Target, an Impact N-terminal domain-containing protein from Mycoplasmopsis (possibly a single domain of it): MFITKELIVKKSRFVSHLIDLSHMKIENVNAEVKSIINNFKIKNKKASHVVYGFIYNKNNTEIIGFSDDKEPKNTAGKPIYELLKLKNKNNLLIVIVRFYGGIKLGSGGLIKAYRQSANLLFSE

Starting nanobody (VHH): EVQLVESGGGLVQPGRSLTLSCAASGFSIRYAEMGWYRQAPGKQRELVAAISDVGTIYIDSVRGRFTISRDNAKNSIYLQMNSLRPEDTALYYCARIIRDYKLGITTFYWGQGTQVTVSS

Predicted starting complex, target first:
């Protein structure tokens, strides 16, 4: 299942994608997530950043991950992961592709933008 | 198969102590990163304390009151909880934590939890 949303902040374009992980077996999650992220990077070579956050749960095993992809540390992937946790979401991967618009947002602005971009995936 | 079994929870009065135990099987805790987490009703599971081959860490609200330790011979970790407060009331979980820093991925193996209730 793919849900895609777009947010524009200070001329930067943030394209968020929601991907369902619930069908994956525990042993495949790491490789499958890596493959998905690599495909986004290949398909979006002009993007400034391809960031992500995910939570996977099955039985007593939890697997989480996030990446800033050359954004300042903890300004992109961590906000996405924290939003999933805050909304009690499981077995979801959020990928956000950013196209830099020429205006810097600063660390606080980046955290807010990535959280807003991810949050759009859960709105009507 | 990784298994973690917590024990030692109970109902205690404020200011009292409890010791939680976590018996691990399916792996050796030697050099493993292990932790205690807790979840109060309506709240998210939060770290309490963690132990690895490089040391221990604690959240601020328990520092000086709680002590995490391990016994490699028994393949177990412990949480000594002193000066318990009502806000320490939660379901306490043992965890094995595996980090892949290159991939930015963390895997948790959780126990079933043991209830700690601090009440007058």
């Amino acid at each position: 299942m793919f849900i895609t949303k777009e947010l524009i902040v200070k001329k930067s374009r943030f394209v968020s994608h929601l991907i369902d992980l619930s069908h994956m077996k525990i042993e495949n999650v790491n490789a499958e997530v890596k493959s998905i992220i690599n495909n986004f990077k290949i398909k979006n070579k002009k993007a400034s950043h391809v960031v992500y956050g995910f939570i996977y749960n099955k039985n007593n095993t939890e697997i989480i991950g996030f990446s800033d992809d050359k954004e300042p540390k903890n300004t992109a992937g961590k906000p996405i992961y924290e939003l999933l946790k805050l909304k009690n979401k499981n077995n979801l991967l959020i990928v956000i592709v950013r196209f830099y618009g020429g205006i810097k947002l600063g660390s606080g602005g980046l955290i807010k933008a990535y959280r807003q971009s991810a949050n759009l995936l859960f709105s009507e | 198969e990784v298994q973690l079994v917590e024990s030692g929870g109970g109902l205690v009065q404020p200011g009292r102590s409890l010791t939680l135990s976590c018996a691990a099987s399916g792996f050796s805790i030697r050099y493993a990163e292990m932790g205690w987490y807790r979840q109060a009703p309506g709240k998210q599971r939060e770290l309490v304390a963690a132990i690895s081959d490089v040391g221990t860490i604690y959240i601020d609200s328990v520092r000086g009151r709680f002590t995490i330790s391990r016994d490699n011979a028994k393949n177990s970790i412990y949480l000594q909880m002193n000066s318990l407060r009502p806000e320490d009331t939660a379901l306490y979980y043992c965890a094995r934590i595996i980090r892949d820093y290159k991939l930015g991925i963390t895997t948790f193996y959780w126990g079933q939890g043991t209830q700690v209730t601090v009440s007058s």

The site centres on target strand T61–S67, with N60, strand residues Y52 and F54, and helical residues N30 and K85 nearby. The binder's CDR3 runs along this strand: G104, T106, F108 and framework residue W110 form backbone hydrogen bonds with target F66, I64, E62 and N60, respectively. Numbering is sequential along each chain and follows no antibody scheme. All structures, and all effects of edits on binding, are computed rather than measured.

## Round 1: I105T/Y109R

Here I105T/Y109R keeps predicted binding about steady. Binder T105 retains isoleucine's contacts with target N30 and F54 and adds a hydrogen bond to N30. Binder R109 trades packing against target T61 for a hydrogen bond and reaches N60. These gains may be offset by the loss of binder G104's backbone bond to target F66. The starting design remains the running best.

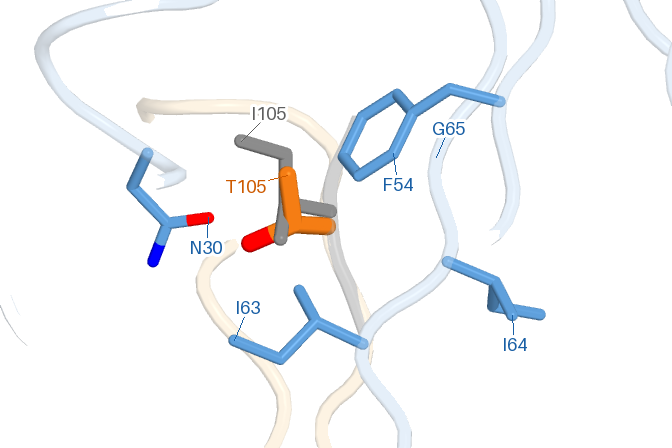
I105T near target N30, F54 and I63, with the old side chain gray, the new one orange and target residues blue. Here and below, any dashes link polar atoms that lie close in one sampled model; only those that persist from model to model count as bonds in the text.

## Round 2: L103I/G104E/I105G

As a result of L103I/G104E/I105G, predicted affinity decreases. Binder I103 keeps leucine's contacts, but E104 rests against target S67 without the backbone bond to F66. Binder G105 has no side chain to cover target N30 and F54, which plausibly adds to the loss. The edits are dropped.

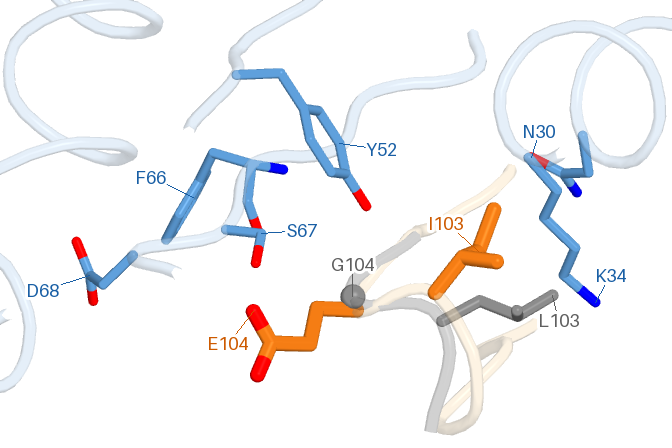
L103I and G104E near target N30, K34, Y52, F66 and S67.

## Round 3: I105L/F108D/Y109R

I105L/F108D/Y109R appears strongly detrimental to predicted binding and is rejected. The variant cannot be placed reliably on the target, so its contacts are unknown. One possible cause is that D108 puts a negative charge where the binder's phenyl ring lay against target I64 and the acidic E62.

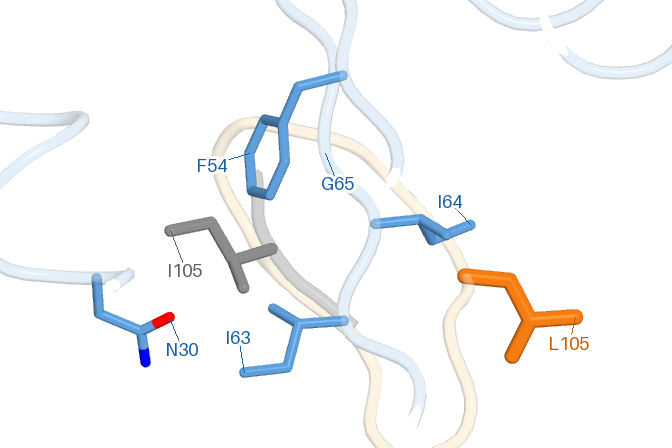
I105L, laid onto the earlier design's pose, near target N30, F54 and I63.

## Round 4: T106V/T107A/F108Y

With T106V/T107A/F108Y applied, binding is predicted to be greatly reduced. Binder A107 still touches target I63, and binder V106 and Y108 keep their backbone bonds, but neither now packs against target I64. The backbone bond to target F66 also disappears. Poorer coverage of the hydrophobic I64 may contribute, and the edits are discarded.

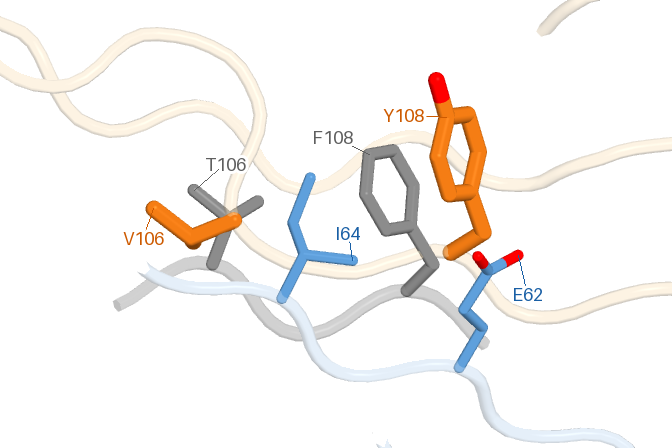
F108Y and T106V beside target E62 and I64.

## Round 5: I29V/Y101P

Here I29V/Y101P raises predicted binding and becomes the running best. Neither binder position, in CDR1 and CDR3 respectively, touches the target consistently before or after, so contacts do not explain the gain. Proline might restrict CDR3 to a suitable shape, but its effect is not isolated.

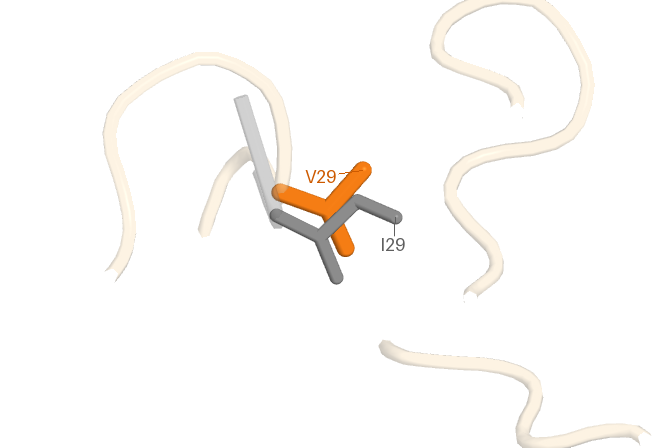
I29V, with no target residue close enough to be drawn.

## Round 6: G104F/F108K

As a result of G104F/F108K, computed affinity decreases sharply. Binder F104 keeps the backbone bond to target F66 and adds contact with S67. Binder K108 forms a salt bridge with target E62 but leaves I64, while binder W110 loses its hydrogen bond to E62. The charge pair seems a poor substitute for the ring's packing, and neither edit is kept.

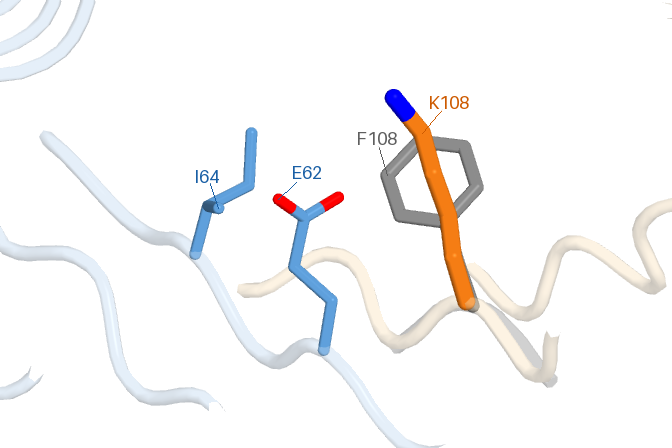
F108K beside target E62 and I64.

## Round 7: G104Q/T106V/F108N

G104Q/T106V/F108N appears highly detrimental to modelled binding and is set aside. Binder N108 hydrogen-bonds to target E62 but lacks the ring's packing, and binder Q104 and W110 lose their bonds to target F66 and E62, respectively. This time binder V106 stays against target I64, which suggests that contact from position 106 is not sufficient.

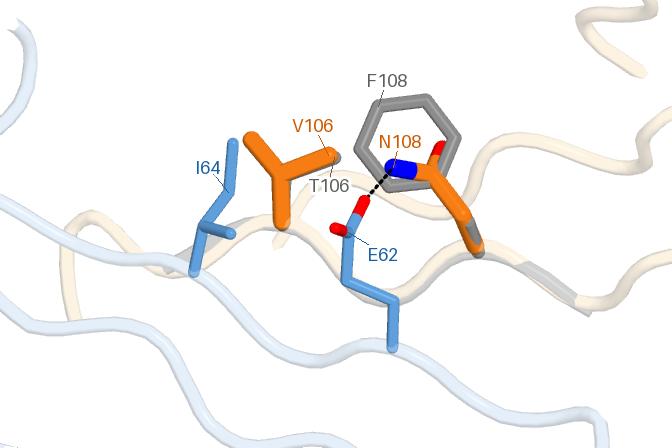
F108N and T106V beside target E62 and I64.

## Round 8: S28T/D53T/I105T

With S28T/D53T/I105T applied, binding is expected to be enhanced, and all three edits join the running best. Binder T105 again hydrogen-bonds to target N30 while touching F54, as suits a side chain with both a hydroxyl and a methyl group. Binder Q44 and L103 gain packing against target K85 and N30, respectively, while the backbone bond to F66 is lost. Binder positions 28 and 53 make no lasting target contact. Since I105T also features in the neutral round 1, it cannot take sole credit.

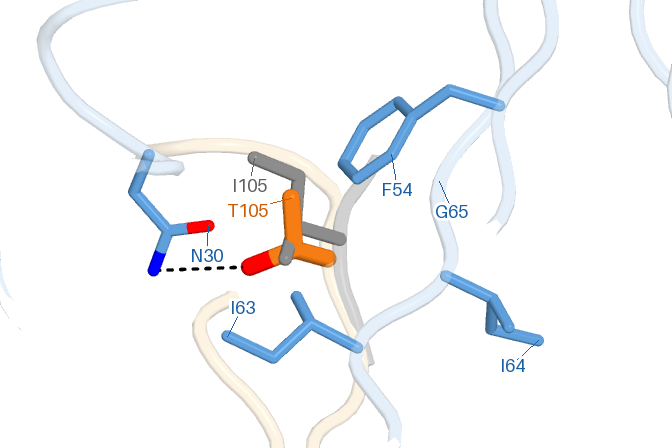
I105T among target N30, F54, I63, I64 and G65.

## Round 9: A32V/G104K

Here A32V/G104K leaves computed binding about the same. Binder position 32 stays out of steady contact, and K104, like glycine, only grazes target I64, G65 and F66. Binder T105 loses its hydrogen bond to target N30 at no evident cost. The running best is unchanged.

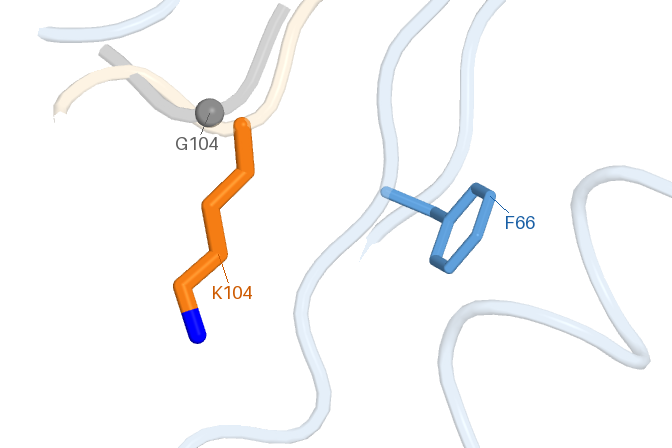
G104K near target F66.

## Round 10: D100S/T107N/Y109V

As a result of D100S/T107N/Y109V, predicted affinity falls steeply. Binder N107 still meets target I63, and binder position 100 has no regular contact in either form. The shorter V109 gives up the binder's packing against target T61, though this hardly explains so large a drop. None of the edits is retained.

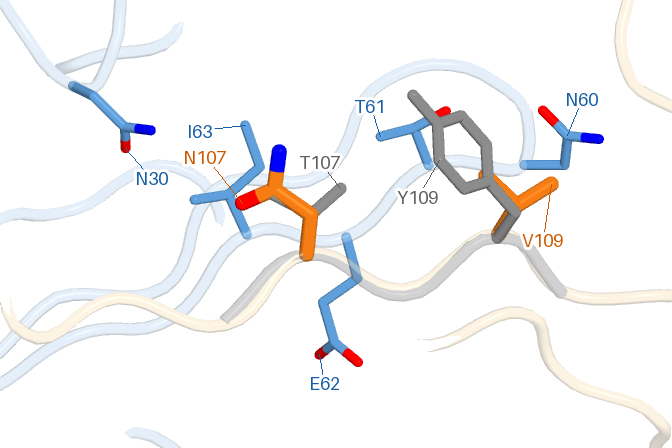
T107N and Y109V near target N60, T61 and I63.

## Round 11: G104V/F108H

G104V/F108H appears severely detrimental to computed binding and is rejected. Binder V104 only brushes the strand, as glycine does. Binder H108 hydrogen-bonds to target E62 but loses the packing against E62 and I64, and binder W110 exchanges its bond to E62 for simple contact. A smaller, polar ring seems unable to replace phenylalanine.

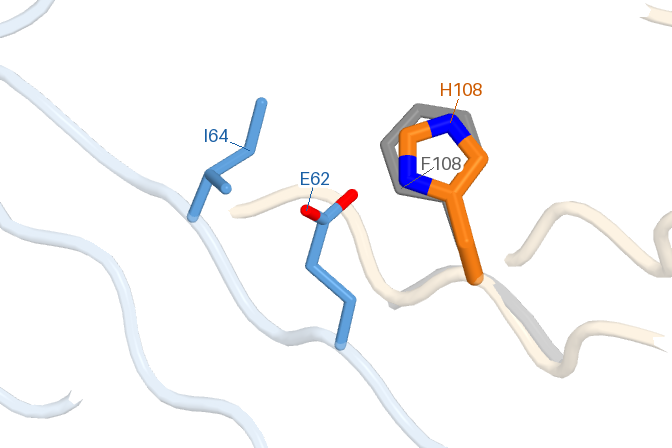
F108H beside target E62 and I64.

## Round 12: L103K/Y109S

With L103K/Y109S applied, modelled binding is reduced. Binder K103 makes a backbone hydrogen bond to target Y52, but both it and binder T105 lose contact with target N30. The small binder S109 no longer reaches target T61. Either loss could matter, and the edits are dropped.

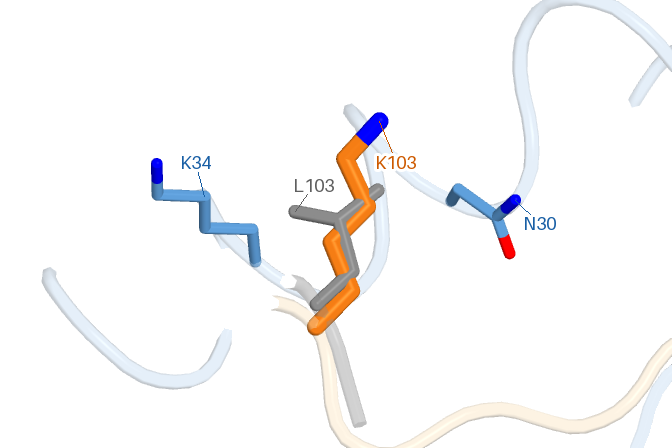
L103K near target N30 and K34.

## Round 13: V54R/L103S/G104K

Here V54R/L103S/G104K raises predicted binding and becomes the running best. Binder K104 now hydrogen-bonds to target S67, while binder S103 only skims target N30 and Y52. Binder T105 shifts from target N30 to I63, keeping F54. Because G104K makes no such bond in round 9, the smaller neighbour at 103 may help the loop settle along the strand. Binder R54 has no persistent target contact, but a contribution cannot be excluded.

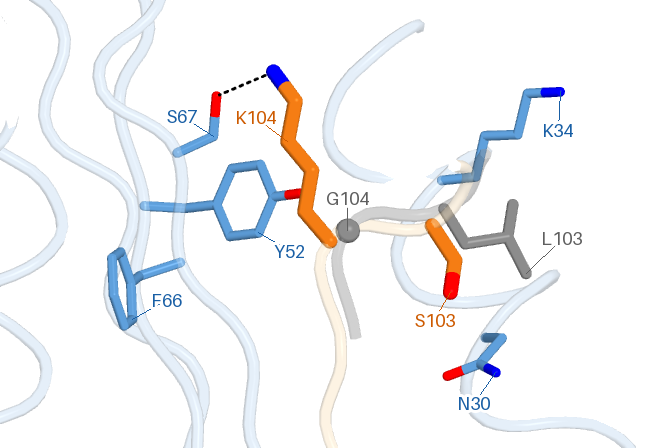
G104K and L103S near target N30, Y52, F66 and S67.

## Round 14: K104G/T107S/F108Y

As a result of K104G/T107S/F108Y, expected affinity decreases greatly. No reliable bound arrangement emerges, so any explanation is tentative. The binder loses the lysine that bonds to target S67 and a methyl group near I63, and it gains a hydroxyl on the ring that covers I64. The edits are discarded.

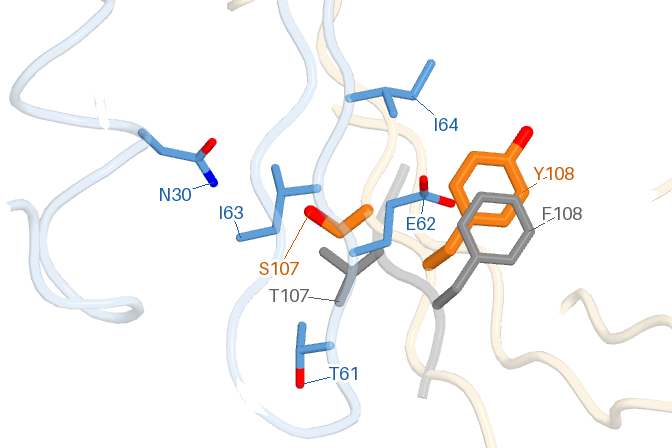
F108Y and T107S near target T61, E62, I63 and I64.

## Round 15: K104H/T105Y/Y109N

K104H/T105Y/Y109N appears largely inconsequential for predicted binding. Binder H104 loses the bond to target S67, while the larger binder Y105 spreads across target N30, V33, Y52 and F54. Binder N109 holds target T61 through a hydrogen bond instead of packing. Gains and losses may cancel, and the running best stands.

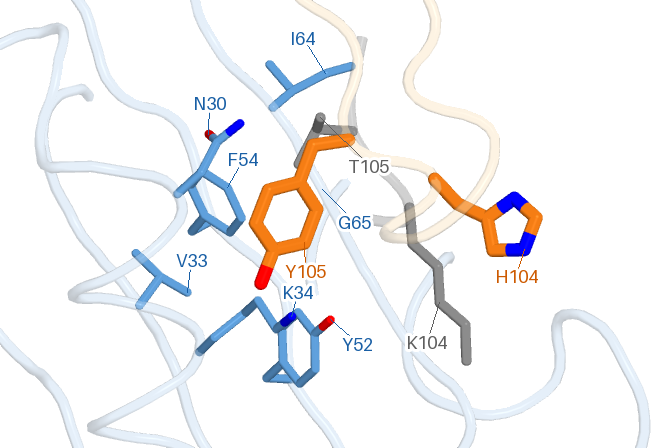
T105Y and K104H near target N30, V33, Y52 and F54.

## Final design and target preferences

The overall best design, from round 13: EVQLVESGGGLVQPGRSLTLSCAASGFTVRYAEMGWYRQAPGKQRELVAAISTRGTIYIDSVRGRFTISRDNAKNSIYLQMNSLRPEDTALYYCARIIRDPKSKTTTFYWGQGTQVTVSS

It carries S28T/I29V/D53T/V54R/Y101P/L103S/G104K/I105T and is predicted to bind far better than the starting design, with a confidently modelled interface.

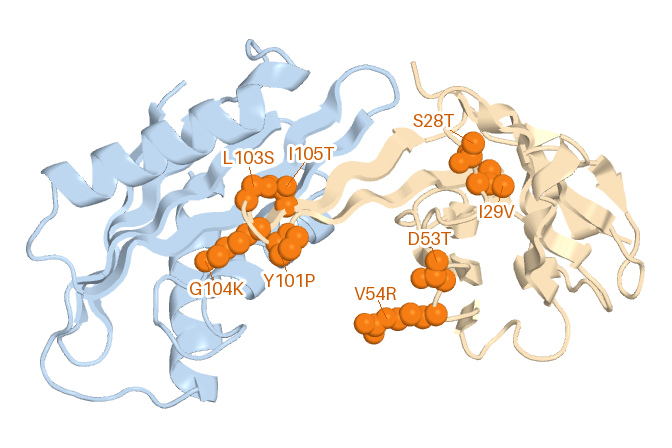
The final complex, with the target pale blue, the binder pale orange and side chains that differ from the start as orange spheres.

The predictions favor a binder that pairs with the target strand through the backbones of T106, F108 and W110, supported by hydrogen bonds from binder W110 to target E62 and from binder Q44 to the backbone of target K85. The clearest preference is for phenylalanine at binder position 108, lying against target E62 and I64. Every variant with a charged or more polar residue there, even tyrosine, fares far worse, although each carries other edits. Threonine is the safest choice at binder 106 and 107, against target I64 and I63, as replacements occur only in much poorer combinations.

Other binder positions allow more variety. Position 105 accepts isoleucine, threonine or tyrosine, each reaching target F54. Position 109 accepts tyrosine, arginine or asparagine where contact with target T61 persists. Lysine at 104, bonded to target S67, is favored in combination with binder S103 and R54. Every improvement also includes edits outside the contact surface, so those positions merit attention. The predictions argue against trading the packing at 108 for polar bonds to target E62 and, more tentatively, against glycine at 105 or valine or serine at 109.